The target is the response regulator SirA from Gammaproteobacteria, with this sequence: MPTFDKELDTSGLNCPMPVMKTKKMLQSLEAGQVLHLLATDVGTKSDIPALVNKTGDQIVETSEEGGKFHFYIRKAS

The starting binder is a nanobody of 115 residues: QLQLVESGGGLVQAGGSMRLSCAASRNSYSAYEGWHRQAPGKQRELVAKIIYDETDYADSVKGRFTISRDNTKNTVYLQMNSLKVEDTAVYYCAAFDDFDDRVYWGQGTQVTVSS

Predicted complex (target, then binder):
């Protein structure tokens, strides 16, 4: 597993809550910090890329494990 | 407080078309706007959304429904074509208000598709 600074588990939450909670968590991070996002809503596979395209943050890794979608997102400067 | 008002629902024959409107009381920073629906005895489900200017649809409505936004009117639309009886539900619009980081919901509008 990649190294991360913060974790946000949105398992069981449906659109739009995972992406909105992710936006808020990213706002609290400092540049270079990595957020590990866990989600079960299939919509996150398109919503999270859409979010980071808008904010300028970077998805550095994704995976599907344990019945969950995993995103590692690095906060931009 | 952001207020959302749905309109355009009603009775329509299968195969027909209908357009729903969701008027917002002010310009909200529109990170998320969406249509959800709830049929009798079922849980509310996503129908169509706009998230950061990208659209997405539930599989059951792809190719038949189109979500769009008119920012000059603070209004989001759901164009519903080739309606089926299974589309019968109360349709709710939702919007994220960037001012207070909350999701707001409309009161709902009934769509009834008869065979």
């Amino acid at each position: 597993m990649p190294t991360f600074d913060k974790e946000l588990d949105t398992s069981g939450l449906n659109c739009p809550m995972p992406v909105m909670k992710t936006k808020k968590m990213l706002q609290s991070l400092e540049a270079g910090q990595v957020l590990h996002l866990l989600a079960t809503d299939v919509g996150t596979k398109s919503d999270i890329p859409a979010l980071v395209n808008k904010t300028g943050d970077q998805i550095v890794e994704t995976s599907e494990e344990g019945g969950k979608f995993h995103f590692y997102i690095r906060k931009a400067s | 407080q952001l207020q959302l008002v749905e309109s355009g629902g009603g009775l329509v024959q299968a195969g027909g078309s209908m357009r729903l409107s969701c008027a917002a009381s002010r310009n909200s920073y529109s990170a998320y706007e969406g249509w959800h629906r709830q049929a009798p005895g079922k849980q509310r489900e996503l129908v169509a959304k706009i998230i950061y200017d990208e659209t997405d649809y539930a599989d059951s409505v792809k190719g038949r429904f189109t979500i769009s936004r008119d920012n000059t009117k603070n209004t989001v639309y759901l164009q519903m074509n080739s309606l089926k009886v299974e589309d019968t539900a109360v349709y709710y619009c939702a919007a994220f208000d960037d001012f207070d980081d909350r999701v707001y919901w409309g009161q709902g509008t009934q769509v009834t598709v008869s065979s």

The site is a mostly helical face of the target, where hydrophobic Cys15, Pro16, Val19, Met20, Ala50 and Leu51 lie alongside three lysines (Lys23, Lys24 and Lys54) and polar Ser46, Asp47 and Gln27. Numbering runs sequentially along each chain, without an antibody scheme. All structures and binding outcomes here are computed predictions, with no measurements behind them.

At the start, the binder meets the target's Cys15 and Pro16 loop with Tyr32 in CDR1, framework Leu46, Lys49 in CDR2 and Val103 in CDR3. Binder Phe96 rests on target Met20, and binder Tyr52 on target Ala50, Leu51 and Lys54. Salt bridges join binder Lys49, Asp53 and Asp98 to target Asp47, Lys54 and Lys23, respectively. Each trial edits the best binder so far, the working design, and is judged against it.

In the Tyr32Trp + Tyr52Trp variant, the predicted interaction with the target is roughly preserved. Both tryptophans keep the tyrosines' partners, and Trp52 also reaches target Val19. A few contacts appear elsewhere, but binder Asp98 loses its salt bridge. Larger rings seem to fit without a net benefit, so the working design stays.

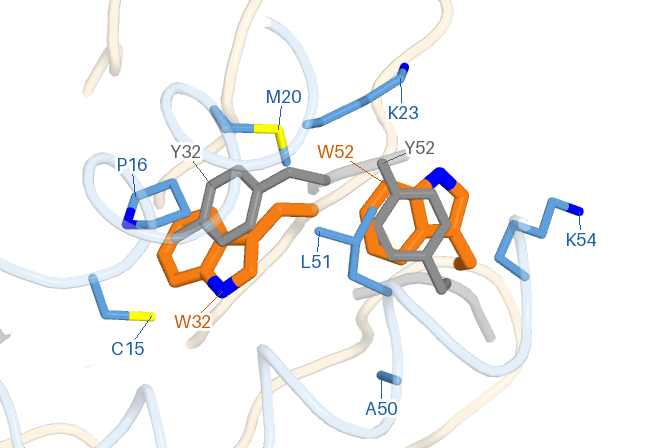
Tyr32Trp and Tyr52Trp near target Cys15, Pro16, Leu51 and Lys54, with old side chains gray, new ones orange and target residues blue. Here and below, any dashes link polar atoms that lie close in one sampled model; some don't hold up in repeat predictions, and the text doesn't count them.

With Lys49His + Tyr52Met, the modelled association seems to hold. His49 hydrogen-bonds to target Asp47 in place of the salt bridge. Flexible Met52 keeps target Lys54 but exchanges Ala50 and Leu51 for Lys23. Binder Asp53 loses its salt bridge, perhaps offset by new packing elsewhere. Neither edit is kept.

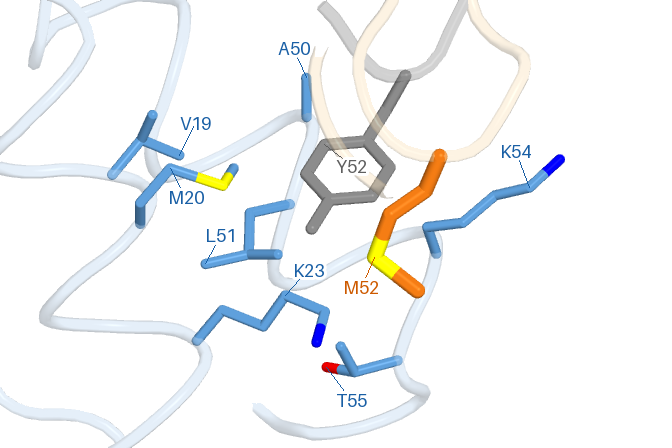
Tyr52Met among target Lys23, Ala50, Leu51 and Lys54.

Introducing Ile51Arg + Tyr52Glu sharply decreases predicted affinity. The variant has no reliable placement, so we can reason only from the old contacts. Binder Ile51 grazes target Val19, Met20, Asp47 and Ala50, and its neighbour Tyr52 covers largely nonpolar surface. Burying charges there is probably costly.

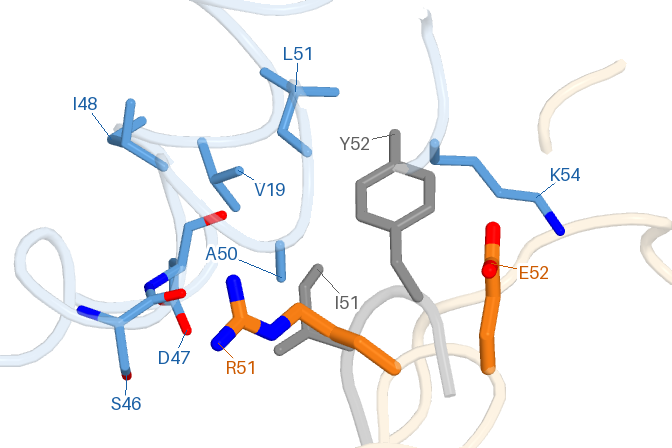
Ile51Arg and Tyr52Glu, overlaid on the working design's pose, near target Val19, Asp47, Ala50 and Lys54.

Next comes Tyr32Arg + Asp101Tyr: computed binding worsens greatly, and no dependable pose emerges. Binder Asp101, in CDR3, only brushes target Lys24, whereas Tyr32 sits against the target's Cys15 and Pro16. Aromatic rings stack well on proline, which makes the arginine the likelier cause.

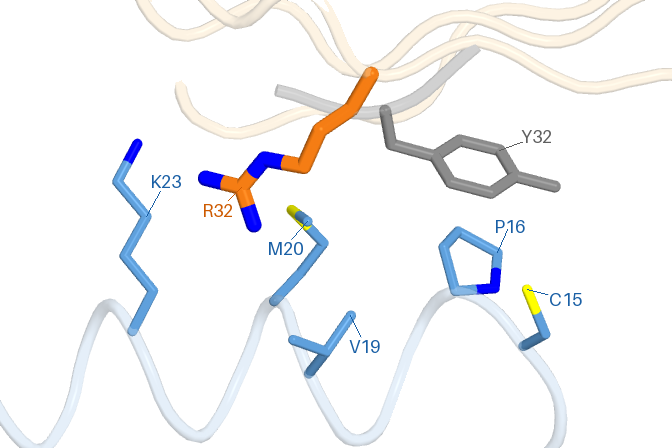
Tyr32Arg, superimposed on the working design's pose, beside target Cys15, Pro16 and Met20.

For Glu54Asp + Phe96Tyr, the prediction is essentially unaltered binding. The shorter acid at binder position 54, in CDR2, still only skims target Ala50, and Tyr96 lies on target Met20 as the phenylalanine does. The added hydroxyl seems to offer little, and the working design stands.

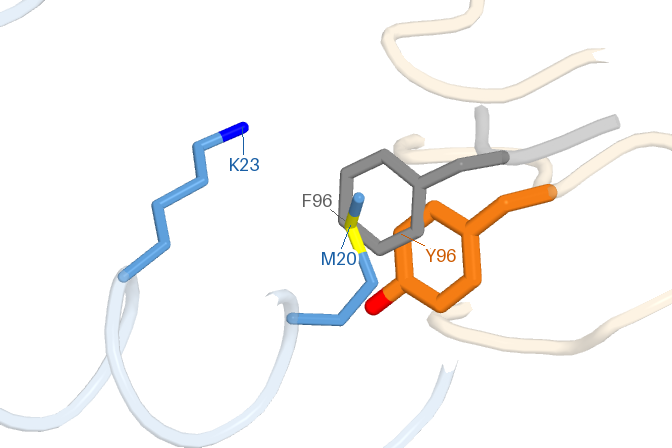
Phe96Tyr beside target Met20 and Lys23.

In the Tyr32Arg + Asp98Glu variant, the predicted interaction is greatly weakened, with no trustworthy structure to inspect. Glutamate keeps the charge that binder Asp98 presents to target Lys23, though with a longer reach. Suspicion again falls mainly on replacing the ring at binder position 32.

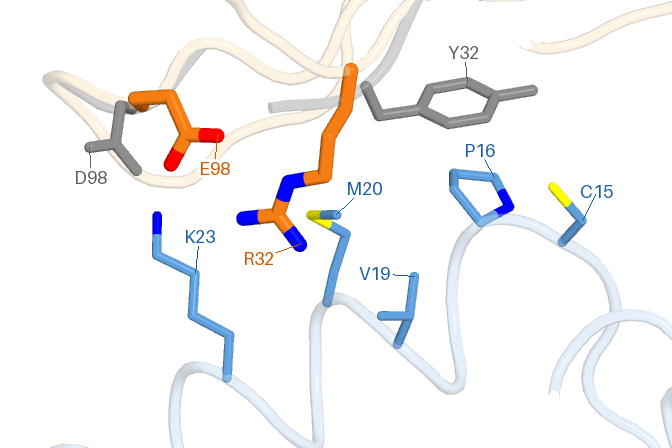
Tyr32Arg and Asp98Glu, laid onto the working design's pose, with target Cys15, Pro16 and Lys23.

With Tyr29Trp + Tyr52Lys, the modelled association seems to deteriorate badly, and the binder's placement is uncertain. Tyr29, in CDR1, has no lasting target contact to lose. Lys52, however, would replace a packed ring with a positive charge beside target Lys54, a plausible source of repulsion.

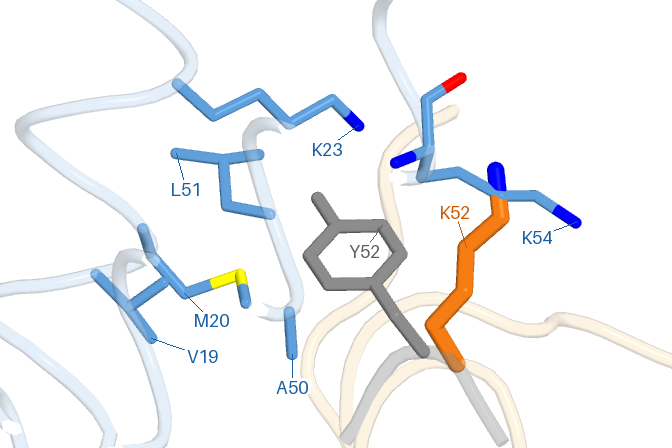
Tyr52Lys, overlaid on the working design's pose, near target Lys23, Leu51 and Lys54.

Introducing Tyr32Leu + Val103Trp steeply lowers expected affinity and leaves no convincing pose. Both original residues touch target Pro16. Leucine is hydrophobic but lacks a flat face, and tryptophan is much bulkier than valine, so either could spoil the fit around that loop.

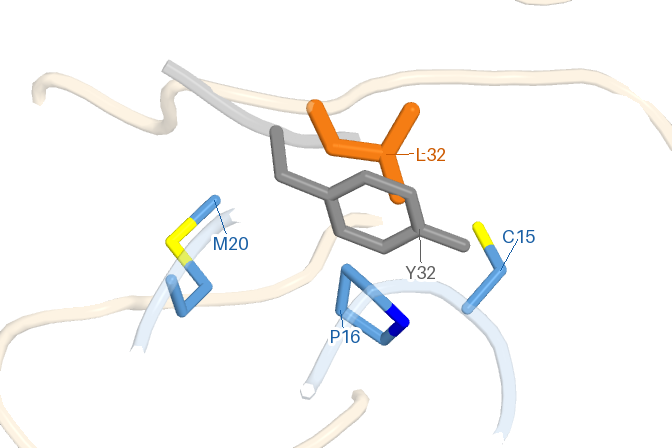
Tyr32Leu with target Cys15, Pro16 and Met20.

Now consider Tyr32Arg + Phe96Tyr: predicted binding is far worse, again without a settled pose. We have seen Tyr96 tolerated against target Met20 in another pairing, so the evidence points to arginine suiting the target's Cys15 and Pro16 poorly.

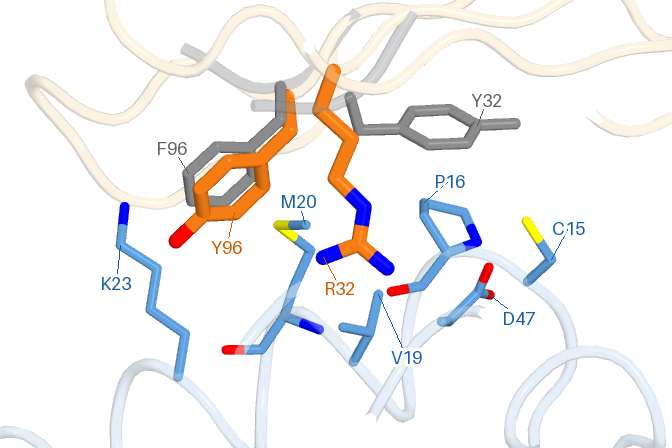
Tyr32Arg and Phe96Tyr, placed on the working design's pose, near target Cys15, Pro16, Met20 and Lys23.

For Ile51Val + Val103Trp, the prediction is impaired binding. Val51 settles against target Asp47, Trp103 keeps target Pro16, and packing grows elsewhere, so the contacts do not explain the loss. Still, Trp103 permits a defined pose here, suggesting that Leu32 contributes to the larger drop seen earlier.

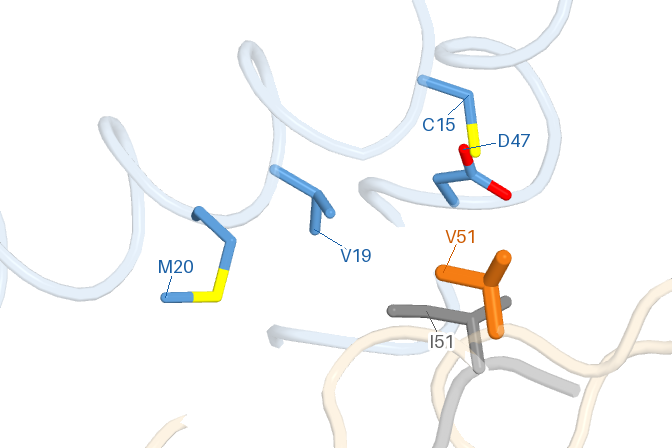
Ile51Val among target Val19, Met20 and Asp47.

In the Tyr32Arg + Phe96Met variant, the computed interaction is much weaker, and its geometry is unresolved. The binder gives up rings against both target Pro16 and target Met20. Every pairing with Arg32 has fared this way, so we learn little about methionine itself.

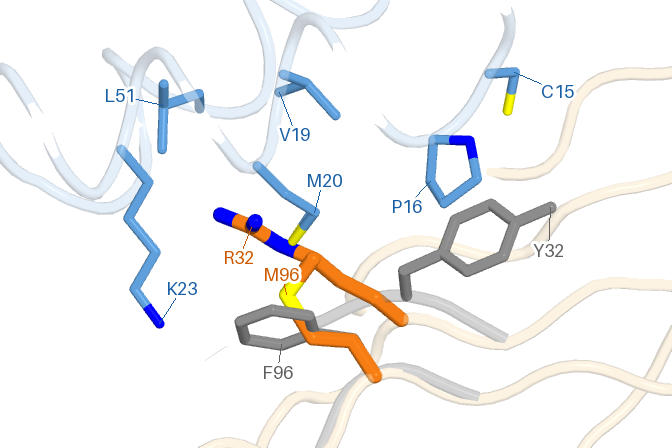
Tyr32Arg and Phe96Met, superimposed on the working design's pose, with target Pro16, Met20 and Lys23.

With Tyr32His + Tyr52Arg, the predicted association seems to deteriorate severely, and no reliable complex is found. Histidine offers target Pro16 a smaller, more polar ring, while arginine would bring positive charge toward target Lys54. Either could be responsible.

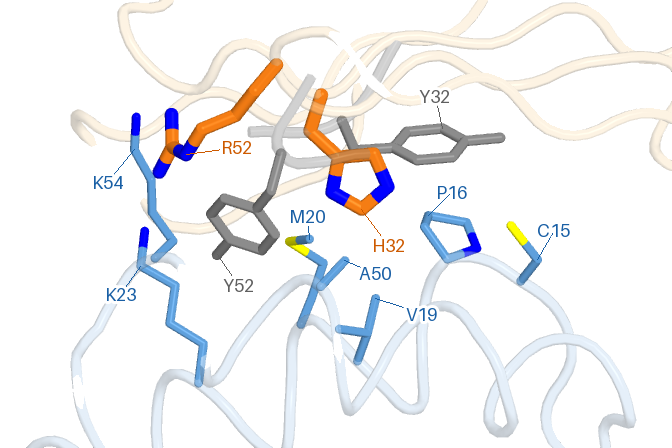
Tyr32His and Tyr52Arg, laid onto the working design's pose, near target Cys15, Pro16, Ala50 and Lys54.

Introducing Glu54Asn + Asp98Phe decreases modelled affinity. Asn54 remains at the fringe, near target Ala50. Phe98 hardly meets target Lys23 and cannot replace the aspartate's salt bridge, which is probably the greater loss. The starting sequence is still the working design.

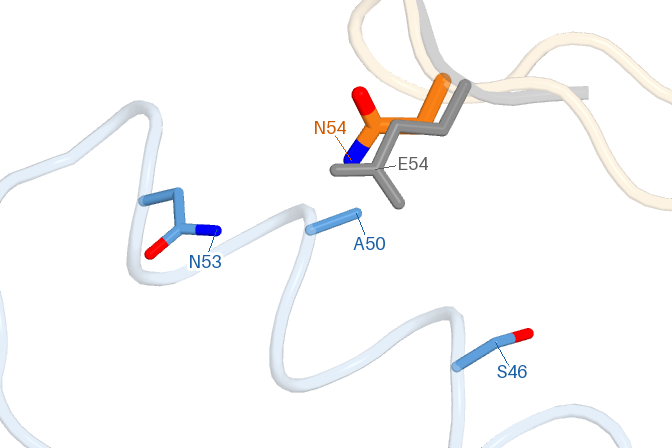
Glu54Asn beside target Ser46, Ala50 and Asn53.

We turn to Glu54Tyr + Asp101Ser: predicted binding improves. Where the glutamate makes only glancing contact, Tyr54 lies against target Ser46 and Ala50 and hydrogen-bonds to that serine, a natural role for a ring with a hydroxyl. Ser101 closes onto target Lys24. Binder Tyr32 gains target Met20, and binder Ala31 and Phe96 gain target Lys23, although binder Tyr52 leaves target Ala50 and Leu51. Either edit may contribute, and both enter the working design.

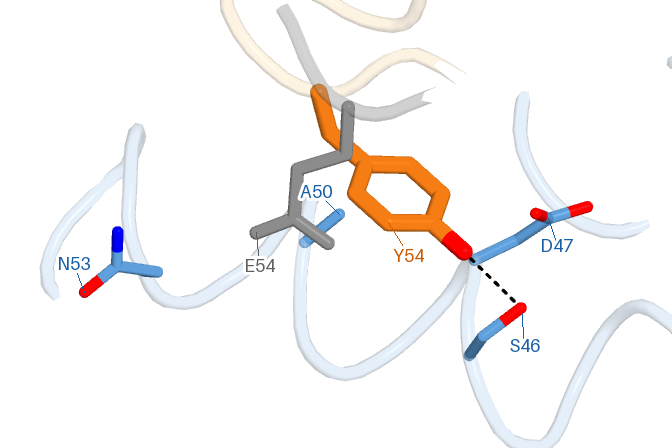
Glu54Tyr with target Ser46, Asp47, Ala50 and Asn53.

For Tyr52Phe + Phe96Glu, the prediction is improved binding. Phe52 keeps the contact with target Lys54. Glu96 still lies along target Met20 and turns simple packing on target Lys23 into a salt bridge, while binder Ser101 slips from target Lys24. The new charge pair is a plausible explanation, though it is not tested alone. Both edits are carried forward.

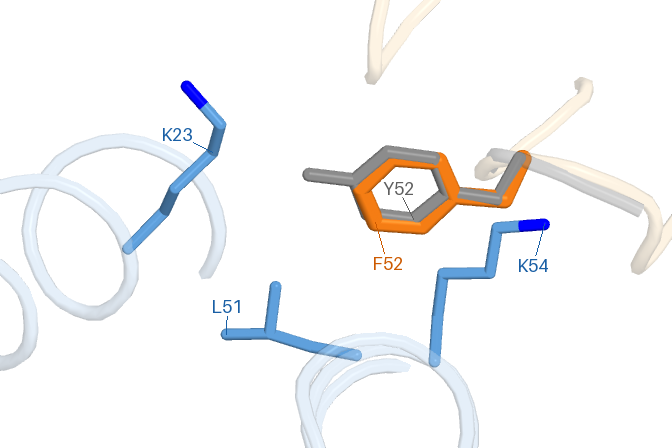
Tyr52Phe near target Lys23, Leu51 and Lys54.

In the Phe52Tyr + Ser101Leu variant, the modelled interaction is strengthened. The restored tyrosine touches target Leu51 as well as Lys54, and binder Ile51 gains target Ala50. Leu101 nestles against target Lys24 and Gln27, which serine only grazes. Those long polar side chains have carbon stems that a leucine can cover. The pair shares the credit and joins the working design.

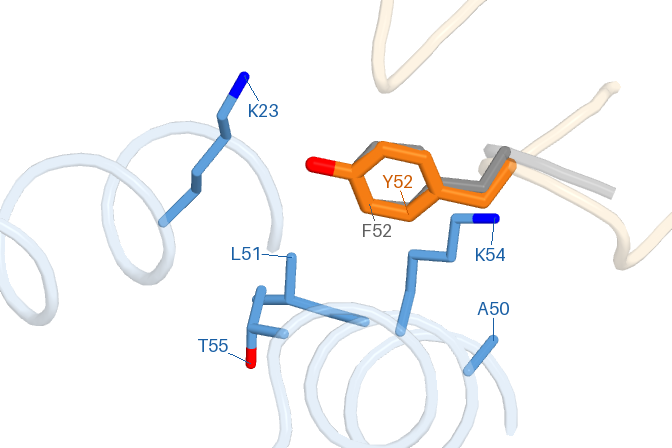
Phe52Tyr among target Ala50, Leu51, Lys54 and Thr55.

With Tyr54Asp + Leu101Asp, the computed association seems to fall off sharply. Asp54 retains target Ala50 but loses the hydrogen bond and packing at target Ser46. Asp101 gives up target Lys24 and Gln27 for a salt bridge to Lys23. That lysine already has two acidic partners, so another may be poor compensation for the lost packing.

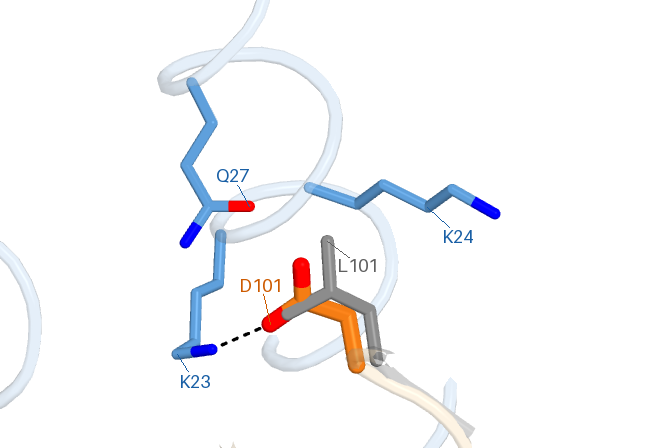
Leu101Asp beside target Lys23, Lys24 and Gln27.

Introducing Tyr52Val + Asp53Gln greatly reduces predicted affinity. The short valine keeps target Lys54 but misses Leu51, and neutral Gln53 loses the salt bridge without finding a steady partner. Binder Tyr54 also leaves target Ala50. New backbone hydrogen bonds from binder Tyr29 and Ser30 to target Lys54 apparently cannot make up the difference.

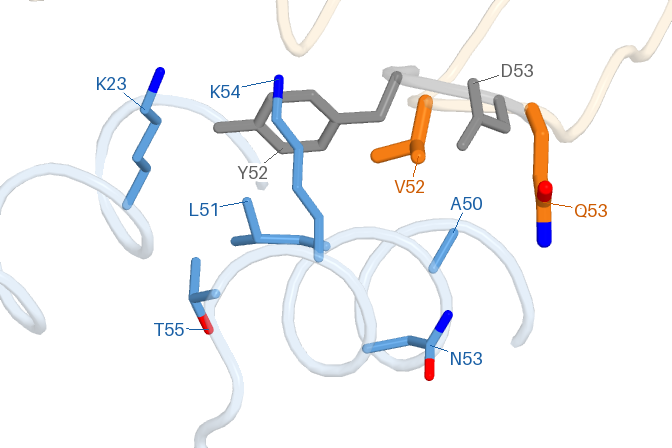
Tyr52Val and Asp53Gln near target Ala50, Leu51 and Lys54.

Now take Tyr32Phe + Glu96Asp: modelled binding worsens greatly. Phe32 holds target Cys15 and Pro16, but both it and binder Ala31 lose target Met20. Asp96 keeps the glutamate's packing and salt bridge. Thinner coverage of the methionine may matter, though the contacts only partly explain so large a drop. Neither edit is kept.

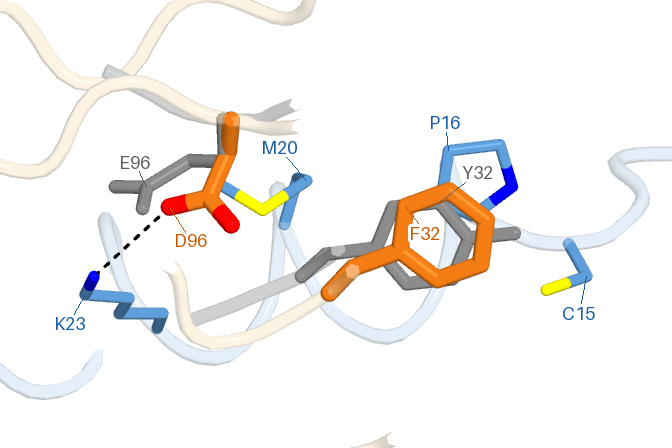
Tyr32Phe and Glu96Asp with target Cys15, Pro16, Met20 and Lys23.

The best design overall carries Glu54Tyr + Phe96Glu + Asp101Leu relative to the start. Its interface is confidently modelled, and it is predicted to bind far better.

Here is its sequence: QLQLVESGGGLVQAGGSMRLSCAASRNSYSAYEGWHRQAPGKQRELVAKIIYDYTDYADSVKGRFTISRDNTKNTVYLQMNSLKVEDTAVYYCAAEDDFDLRVYWGQGTQVTVSS

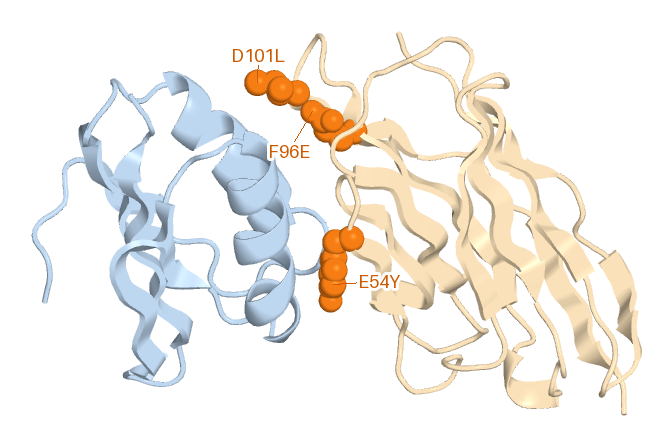
The whole final complex, with the target pale blue, the binder pale orange and the side chains that differ from the start as orange spheres.

So what does this target want from a binder? The predictions favor tyrosine at binder position 32, covering target Cys15, Pro16 and Met20, with Val103 alongside. Tryptophan at 32 appears tolerated. In CDR2, they favor Ile51 and aromatic rings at 52 and 54 along the target helix that runs through Ser46 and Lys54, with binder Lys49 and Asp53 pairing with target Asp47 and Lys54. In CDR3, they favor Glu96 and Asp98 around target Lys23, and leucine at 101 against target Lys24 and Gln27.

Because the edits come in pairs, the warnings are inferences. In the binder, the predictions most consistently disfavor arginine at 32 and charge of either sign at 52. Variants with smaller side chains at 32, tryptophan at 103, or no acid at 53 or 98 also fare poorly. Even on this lysine-rich surface, acids seem useful only in particular places, and at binder positions 54 and 101 the predictions favor uncharged side chains that pack.